The target was a glyoxalase-like domain-containing protein.

Target sequence: MARLRDTVVDSAHPASPARYWAAALDGYAVAPYDEAELARLRGLGIAGPEDNPTVLPEPRDGGPRPWVQLVPEPKRVKNRVHLDLSAPDLATEVDRLTELGATLLVRYDGRVVLRDPEGDEFRVTSGA

Starting binder sequence: PSAAELLRLIGEQYPDPVERARERYRLYRRTGDYDVFLAARKQSRADGLSAEEFAAAIEEVRAEQ

This is the structural model for those sequences.
């Protein structure tokens, strides 16, 4: 029986949205690159962290794992799948996310639709 | 030239704050550098753009694809 394991977000430059999502999501970080990981990248012909084709904003406490993966195609249409976040204070969270690089698209009662810096849609819903 | 130098040149070359925001966002897209996006937002706010005006400007760039 299959189990949902991780999610994957496509990007033309994974290091950038990985940094955004690590800052946006509570308890997430991109792990520091140690010498073993840098050597692994060099062995694959990857110059450094900014060129890593697959980056993880990693949860501290075992939450969902949203990998960011390199694709060559630019986004041209609305995403058919998106992240849905919750926040206890929607107005405060929208202010915080826009300072990190989100842009507000639409307000509804109890939720908002935003885009990340690359233009990928996501939602924030009021609640804990 | 560095991304920081290009951001300064955009501020000098484009007198219209909305056009500056578009050019800064185009620089972000060319570089893939999150720090360039953060600078674009900060500089456009200093130029007097609201969050809505900045969002509208970069949506116009996104629609050009």
């Amino acid at each position: 029986m299959a189990r949902l394991r991780d999610t994957v977000v496509d990007s033309a430059h994974p290091a950038s949205p990985a940094r955004y999502w690590a800052a946006a999501l509570d308890g997430y970080a991109v792990a520091p690159y140690d010498e073993a990981e840098l050597a692994r990248l060099r062995g694959l012909g990857i110059a450094g962290p900014e060129d890593n084709p697959t980056v993880l904003p990693e949860p501290r406490d075992g939450g969902p794992r949203p990998w960011v993966q390199l694709v060559p195609e630019p986004k041209r249409v609305k995403n058919r799948v998106h992240l849905d976040l919750s926040a206890p204070d929607l107005a405060t969270e929208v202010d915080r996310l826009t300072e990190l690089g989100a842009t507000l698209l639409v307000r509804y009662d109890g939720r908002v639709v935003l885009r990340d810096p690359e233009g990928d849609e996501f939602r924030v819903t009021s609640g804990a | 030239p560095s991304a920081a130098e290009l951001l300064r040149l955009i501020g000098e070359q484009y007198p219209d704050p909305v056009e500056r925001a578009r050019e800064r966002y185009r620089l972000y897209r060319r570089t893939g550098d999150y720090d360039v996006f953060l600078a674009a937002r900060k500089q456009s706010r200093a130029d007097g753009l609201s969050a809505e005006e900045f969002a509208a400007a970069i949506e116009e760039v996104r629609a050009e694809q």

All structures and outcomes described here were predicted by computation, and none was measured.

With the starting design as the baseline, F54K sharply lowered predicted affinity for the target. F54, in the binder's fourth helix, had packed against T103 on a target strand, and the lysine variant could not be placed reliably. A flexible, charged side chain was probably a poor replacement for a broad nonpolar ring.

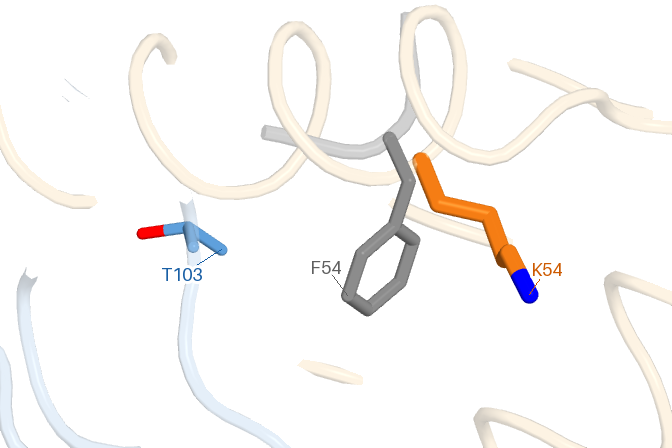
F54K near target T103, with the old side chain in gray, the new one in orange and target residues in blue. Throughout, dashed lines are the polar contacts of just the one model drawn; only those that persist from model to model count as bonds in the text.

When Y34A was engineered into the binder, the target was predicted to find it a far looser partner. From the third helix, Y34 had touched target S16, R19, Y20 and P117 and hydrogen-bonded to the backbone of target L100. No dependable binding arrangement emerged with alanine, whose methyl group presumably left most of that space empty.

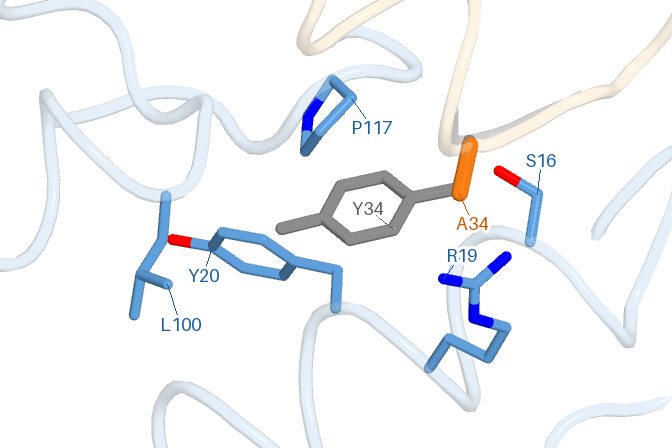
Y34A, laid onto the earlier design's pose, with target S16, R19, Y20, L100 and P117.

It seemed from the modelling that the R45Y variant bound much less strongly than the running best. R45, also in the third helix, had formed a salt bridge with E99 on a target helix. Tyrosine has no positive charge to offer that carboxylate, which may explain why the variant's position on the target became uncertain.

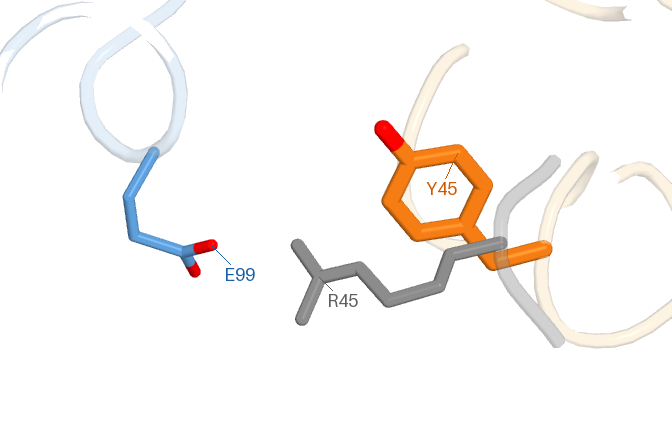
R45Y beside target E99.

With F54L, the binder was expected to bind the target less avidly. Leucine kept the position nonpolar but made no lasting contact with target T103. Elsewhere, binder Y34 gained a backbone hydrogen bond with target S16, and binder R41 reached the target's T98 backbone and E99, but these gains did not compensate. Together with the lysine result, this suggested that the size and shape of the phenyl ring mattered.

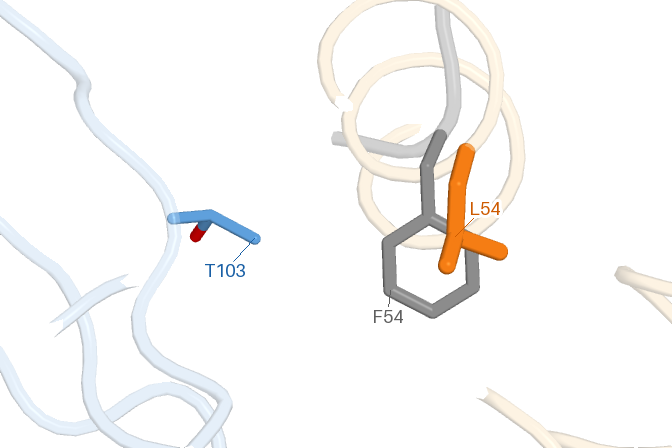
F54L beside target T103.

Predicted engagement of the target by the Y28H variant waned sharply. Y28, in the second helix, had hydrogen-bonded to target S16 while resting against P117 in a target loop. With histidine, the complex could not be modelled with confidence. The shorter side chain may have been unable to reach the serine while covering the proline.

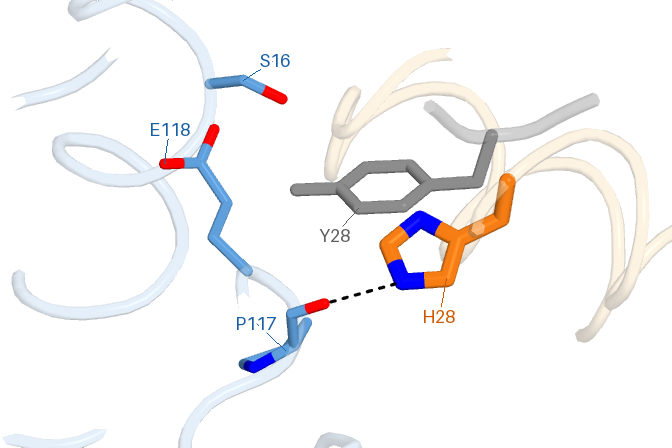
Y28H with target S16, P117 and E118.

Against the running best, still the starting design, D35Q greatly lowered computed affinity. D35, in the third helix, had paired with R19 on a target helix, and the glutamine variant found no convincing placement. Glutamine can form hydrogen bonds, but it is neutral and longer than aspartate, so loss of the charge pair was a likely cause.

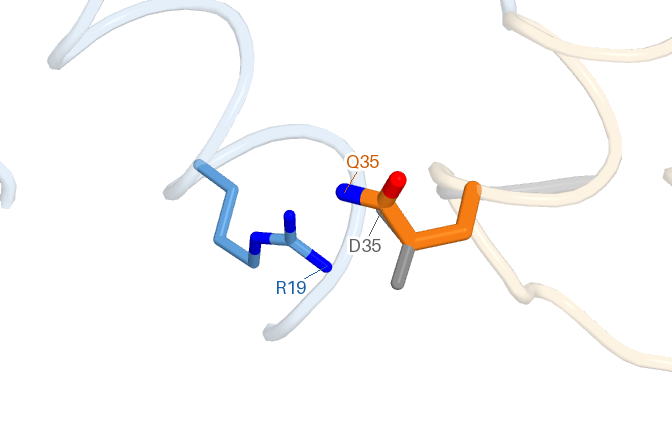
D35Q, laid onto the earlier design's pose, beside target R19.

With F37I built in, the binder became a far tighter partner in the prediction. F37, in the third helix, had packed against target G101 and P117, whereas isoleucine touched only P117, and binder Y34 gave up its own contact with that proline. Meanwhile, binder R41 packed against target E99 and formed a salt bridge with it, and binder E52 paired with target R107. The smaller, branched side chain may have let the helices settle into a better fit, although that link was only an inference. F37I was carried forward in the new running best.

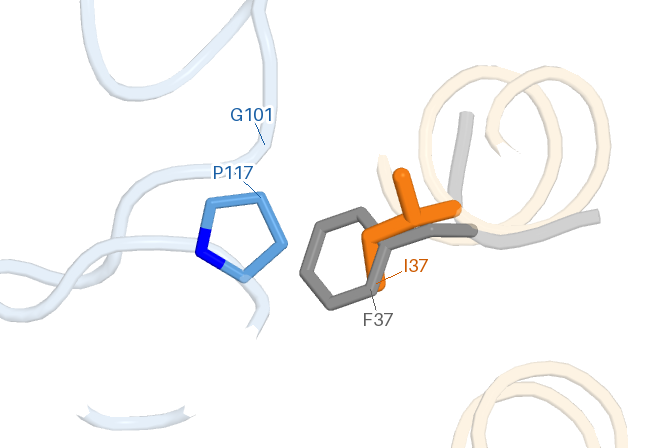
F37I with target G101 and P117.

The R62K variant appeared, by prediction, to bind far less strongly than this running best. R62, in the fourth helix, had hydrogen-bonded to target T103 and the backbones of D116 and P117. It had also packed against target G119 and R115, despite sharing the latter's charge. Lysine preserved the charge but gave no trustworthy complex, suggesting that arginine's flat guanidinium group, with its several hydrogen-bond donors, was what suited this site.

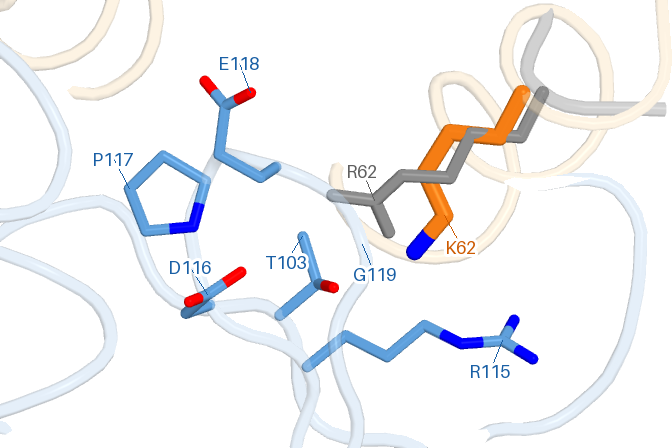
R62K, laid onto the earlier design's pose, with target T103, R115, D116, P117, E118 and G119.

With Y28M, the binder was expected to hold the target much less avidly. In the running best, Y28 hydrogen-bonded to target S16 and E118 and packed against S16 and P117. Methionine offered nonpolar bulk without a ring or hydroxyl, and its variant had no well-defined binding mode. Bulk alone was apparently insufficient.

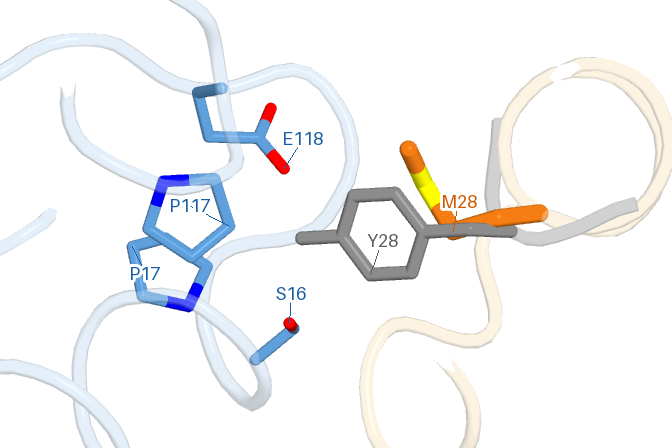
Y28M, laid onto the earlier design's pose, with target S16, P17, P117 and E118.

Modelled engagement of the target by the E5Y variant weakened. Position 5 lay in the binder's first helix, and neither glutamate nor tyrosine made sustained contact with the target there. The contacts therefore did not explain the decline.

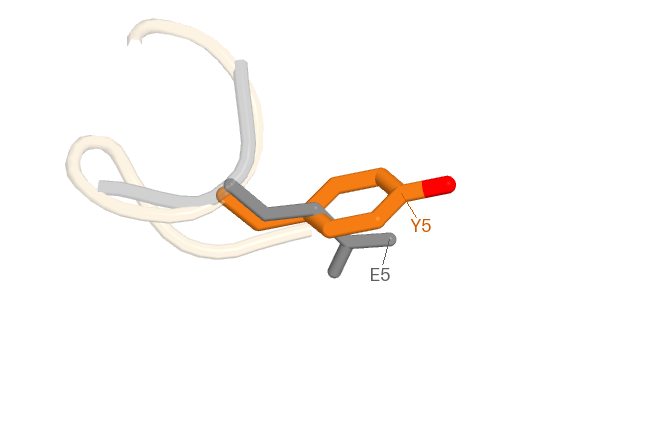
E5Y, with no target residue close enough to be drawn.

Relative to the running best, Y28Q lowered predicted affinity by a wide margin. Glutamine hydrogen-bonded to the backbone of target P117 but lost tyrosine's packing and its bonds to target S16 and E118. Binder G32 and Y34 gained backbone hydrogen bonds with S16. However, binder Y25 and Y34 lost their bonds to the target's P117 and L100 backbones, respectively, and binder D35 lost its salt bridge to target R19. Tyrosine at position 28 thus seemed to help hold its neighbors in register.

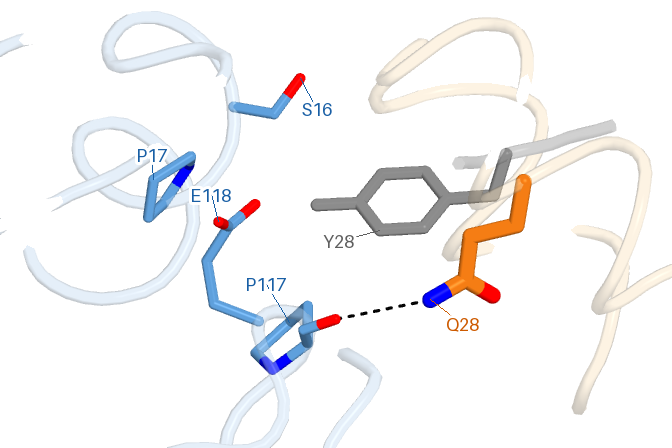
Y28Q with target S16, P17, P117 and E118.

When Y34A was introduced again, now alongside I37, the target was predicted to find the binder a much looser partner. Here Y34 had packed against target S16, R19 and Y20 and bonded to the L100 backbone. Alanine again left the binder's placement unresolved, so the gain from I37 had apparently not made this side chain dispensable.

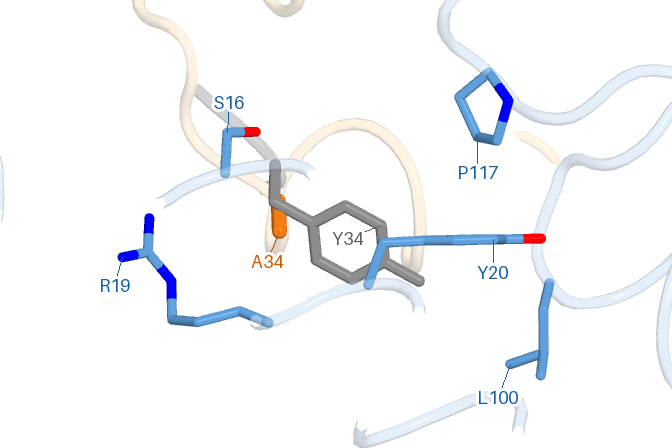
Y34A with target S16, R19, Y20, L100 and P117.

It seemed that the Y34D variant, as modelled, bound far more weakly than the running best. No credible complex was obtained. Aspartate might in principle have paired with target R19, but it was probably too short to replace the ring's packing, and partly burying a carboxylate is costly.

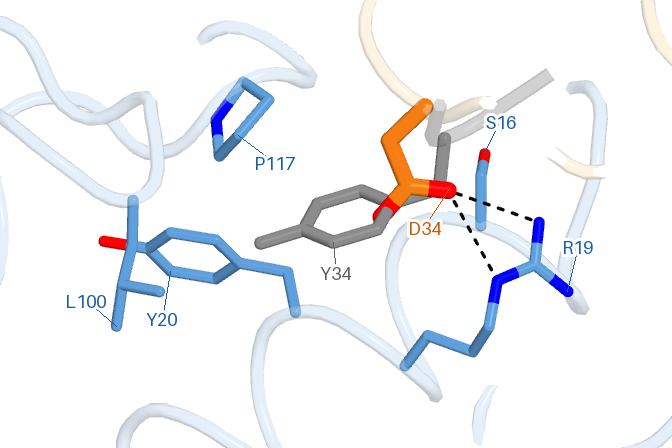
Y34D with target S16, R19, Y20, L100 and P117.

With R45H, the binder was expected to bind far less avidly. Histidine made no persistent target contact, so this position's salt bridge with target E99 disappeared, as did the one between binder E52 and target R107. Histidine is shorter than arginine and mostly uncharged at neutral pH. As with tyrosine, the result pointed to a need for a long, positive side chain.

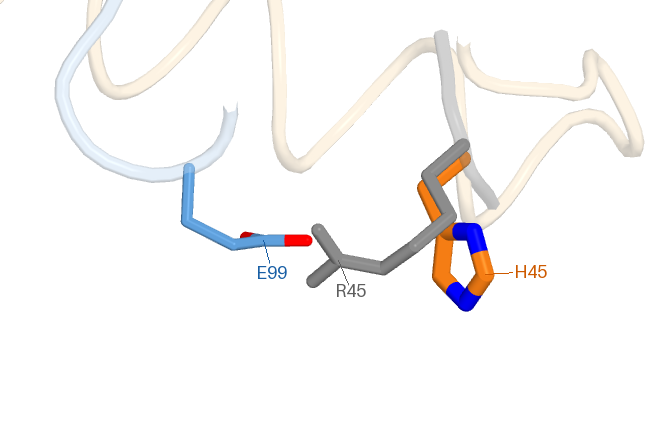
R45H beside target E99.

Computed engagement of the target by the Y34H variant intensified. Histidine retained the packing against target S16, R19 and Y20. It gave up tyrosine's hydrogen bond to the target's L100 backbone and instead bonded to both the backbone and side chain of S16. The compact imidazole plausibly preserved a flat packing surface while placing its nitrogens near better partners. Y34H joined F37I in the running best.

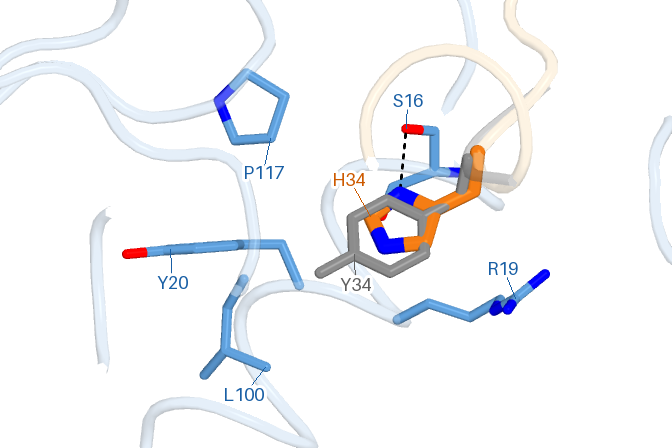
Y34H with target S16, R19, Y20, L100 and P117.

With this new running best as the baseline, H34Q steeply lowered predicted affinity. Glutamine can mimic some of histidine's hydrogen bonding, yet the variant could not be seated on the target with any certainty. The bonds to target S16 and the packing against R19 and Y20 may have depended on a rigid ring.

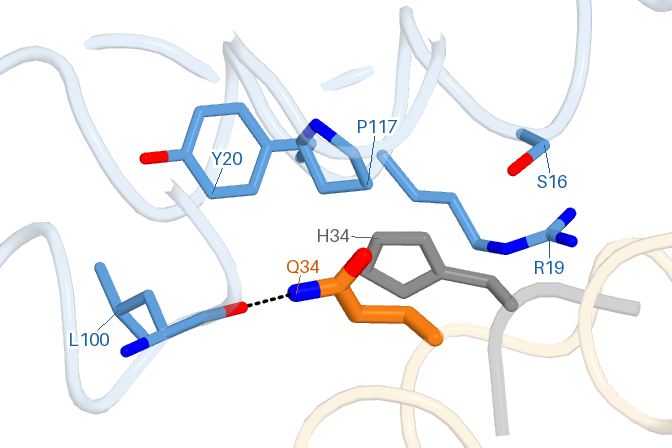
H34Q with target S16, R19, Y20, L100 and P117.

When Y28H was engineered into the binder carrying H34 and I37, the model made it a far looser partner. Y28 had still been hydrogen-bonding to target S16 and packing against S16 and P117, and histidine once more left the binding geometry in doubt. The exchange that had helped at position 34 did not transfer, perhaps because position 28 needed tyrosine's longer reach.

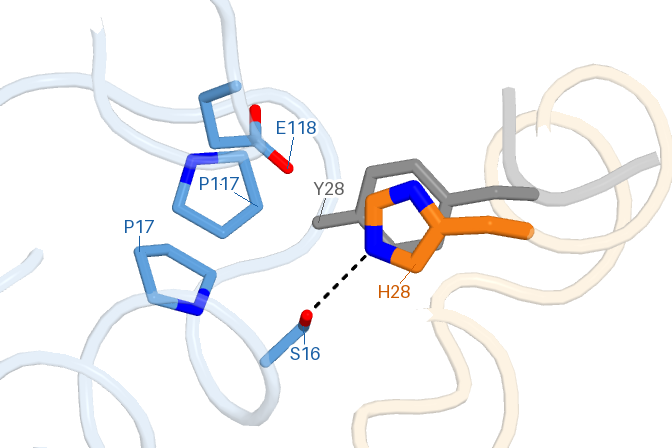
Y28H with target S16, P17, P117 and E118.

The H34N variant seemed, in the prediction, to bind much less strongly than the running best. Asparagine offered a small polar amide in place of the ring that had lain against target S16, R19 and Y20, and no reliable arrangement was found. Like glutamine, it suggested that hydrogen-bonding groups alone were not enough here.

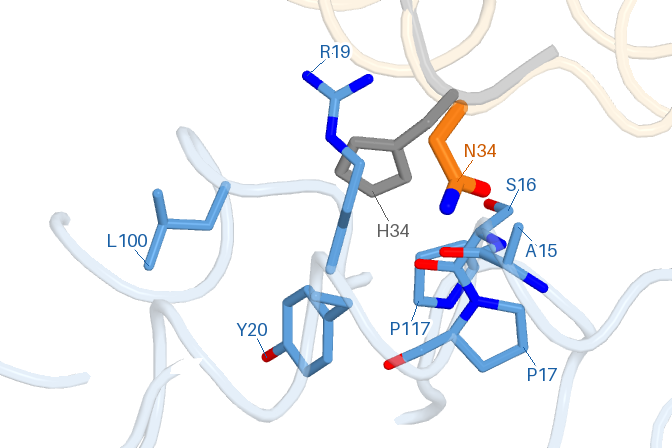
H34N, laid onto the earlier design's pose, with target A15, S16, P17, R19, Y20, L100 and P117.

The best design overall carried F37I and Y34H. It was predicted to bind far better than the starting design, and its interface was modelled with confidence.

Final binder sequence: PSAAELLRLIGEQYPDPVERARERYRLYRRTGDHDVILAARKQSRADGLSAEEFAAAIEEVRAEQ

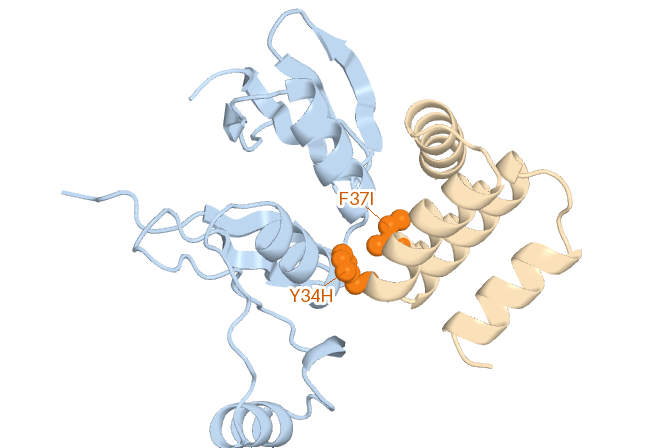
The whole final complex, with the target in pale blue, the binder in pale orange and the side chains that differ from the start as orange spheres.

Around target S16, R19, Y20 and P117, the predictions favored two rings with polar groups: tyrosine at binder position 28, and histidine ahead of tyrosine at 34. Beside P117, they preferred isoleucine to phenylalanine at binder position 37. Against target T103, they favored phenylalanine at 54, where even leucine fell short.

The favored charged residues were binder D35 opposite target R19, binder R45 opposite target E99, and binder R62, whose arginine could bond to target T103 and the D116 and P117 backbones. Binder Y25, L38, R41, E52, A55, I58 and E59 also made contacts in the final model, but were never substituted, so their preferences remained untested.

The predictions argued against side chains without a ring at binder position 34, histidine, methionine or glutamine at 28, and lysine at 54 or 62. They also disfavored removing the charge at 35 or 45 and, for unexplained reasons, placing tyrosine at 5. Overall, they favored well-fitted rings and complementary charges, and even chemically similar replacements often carried a large predicted cost.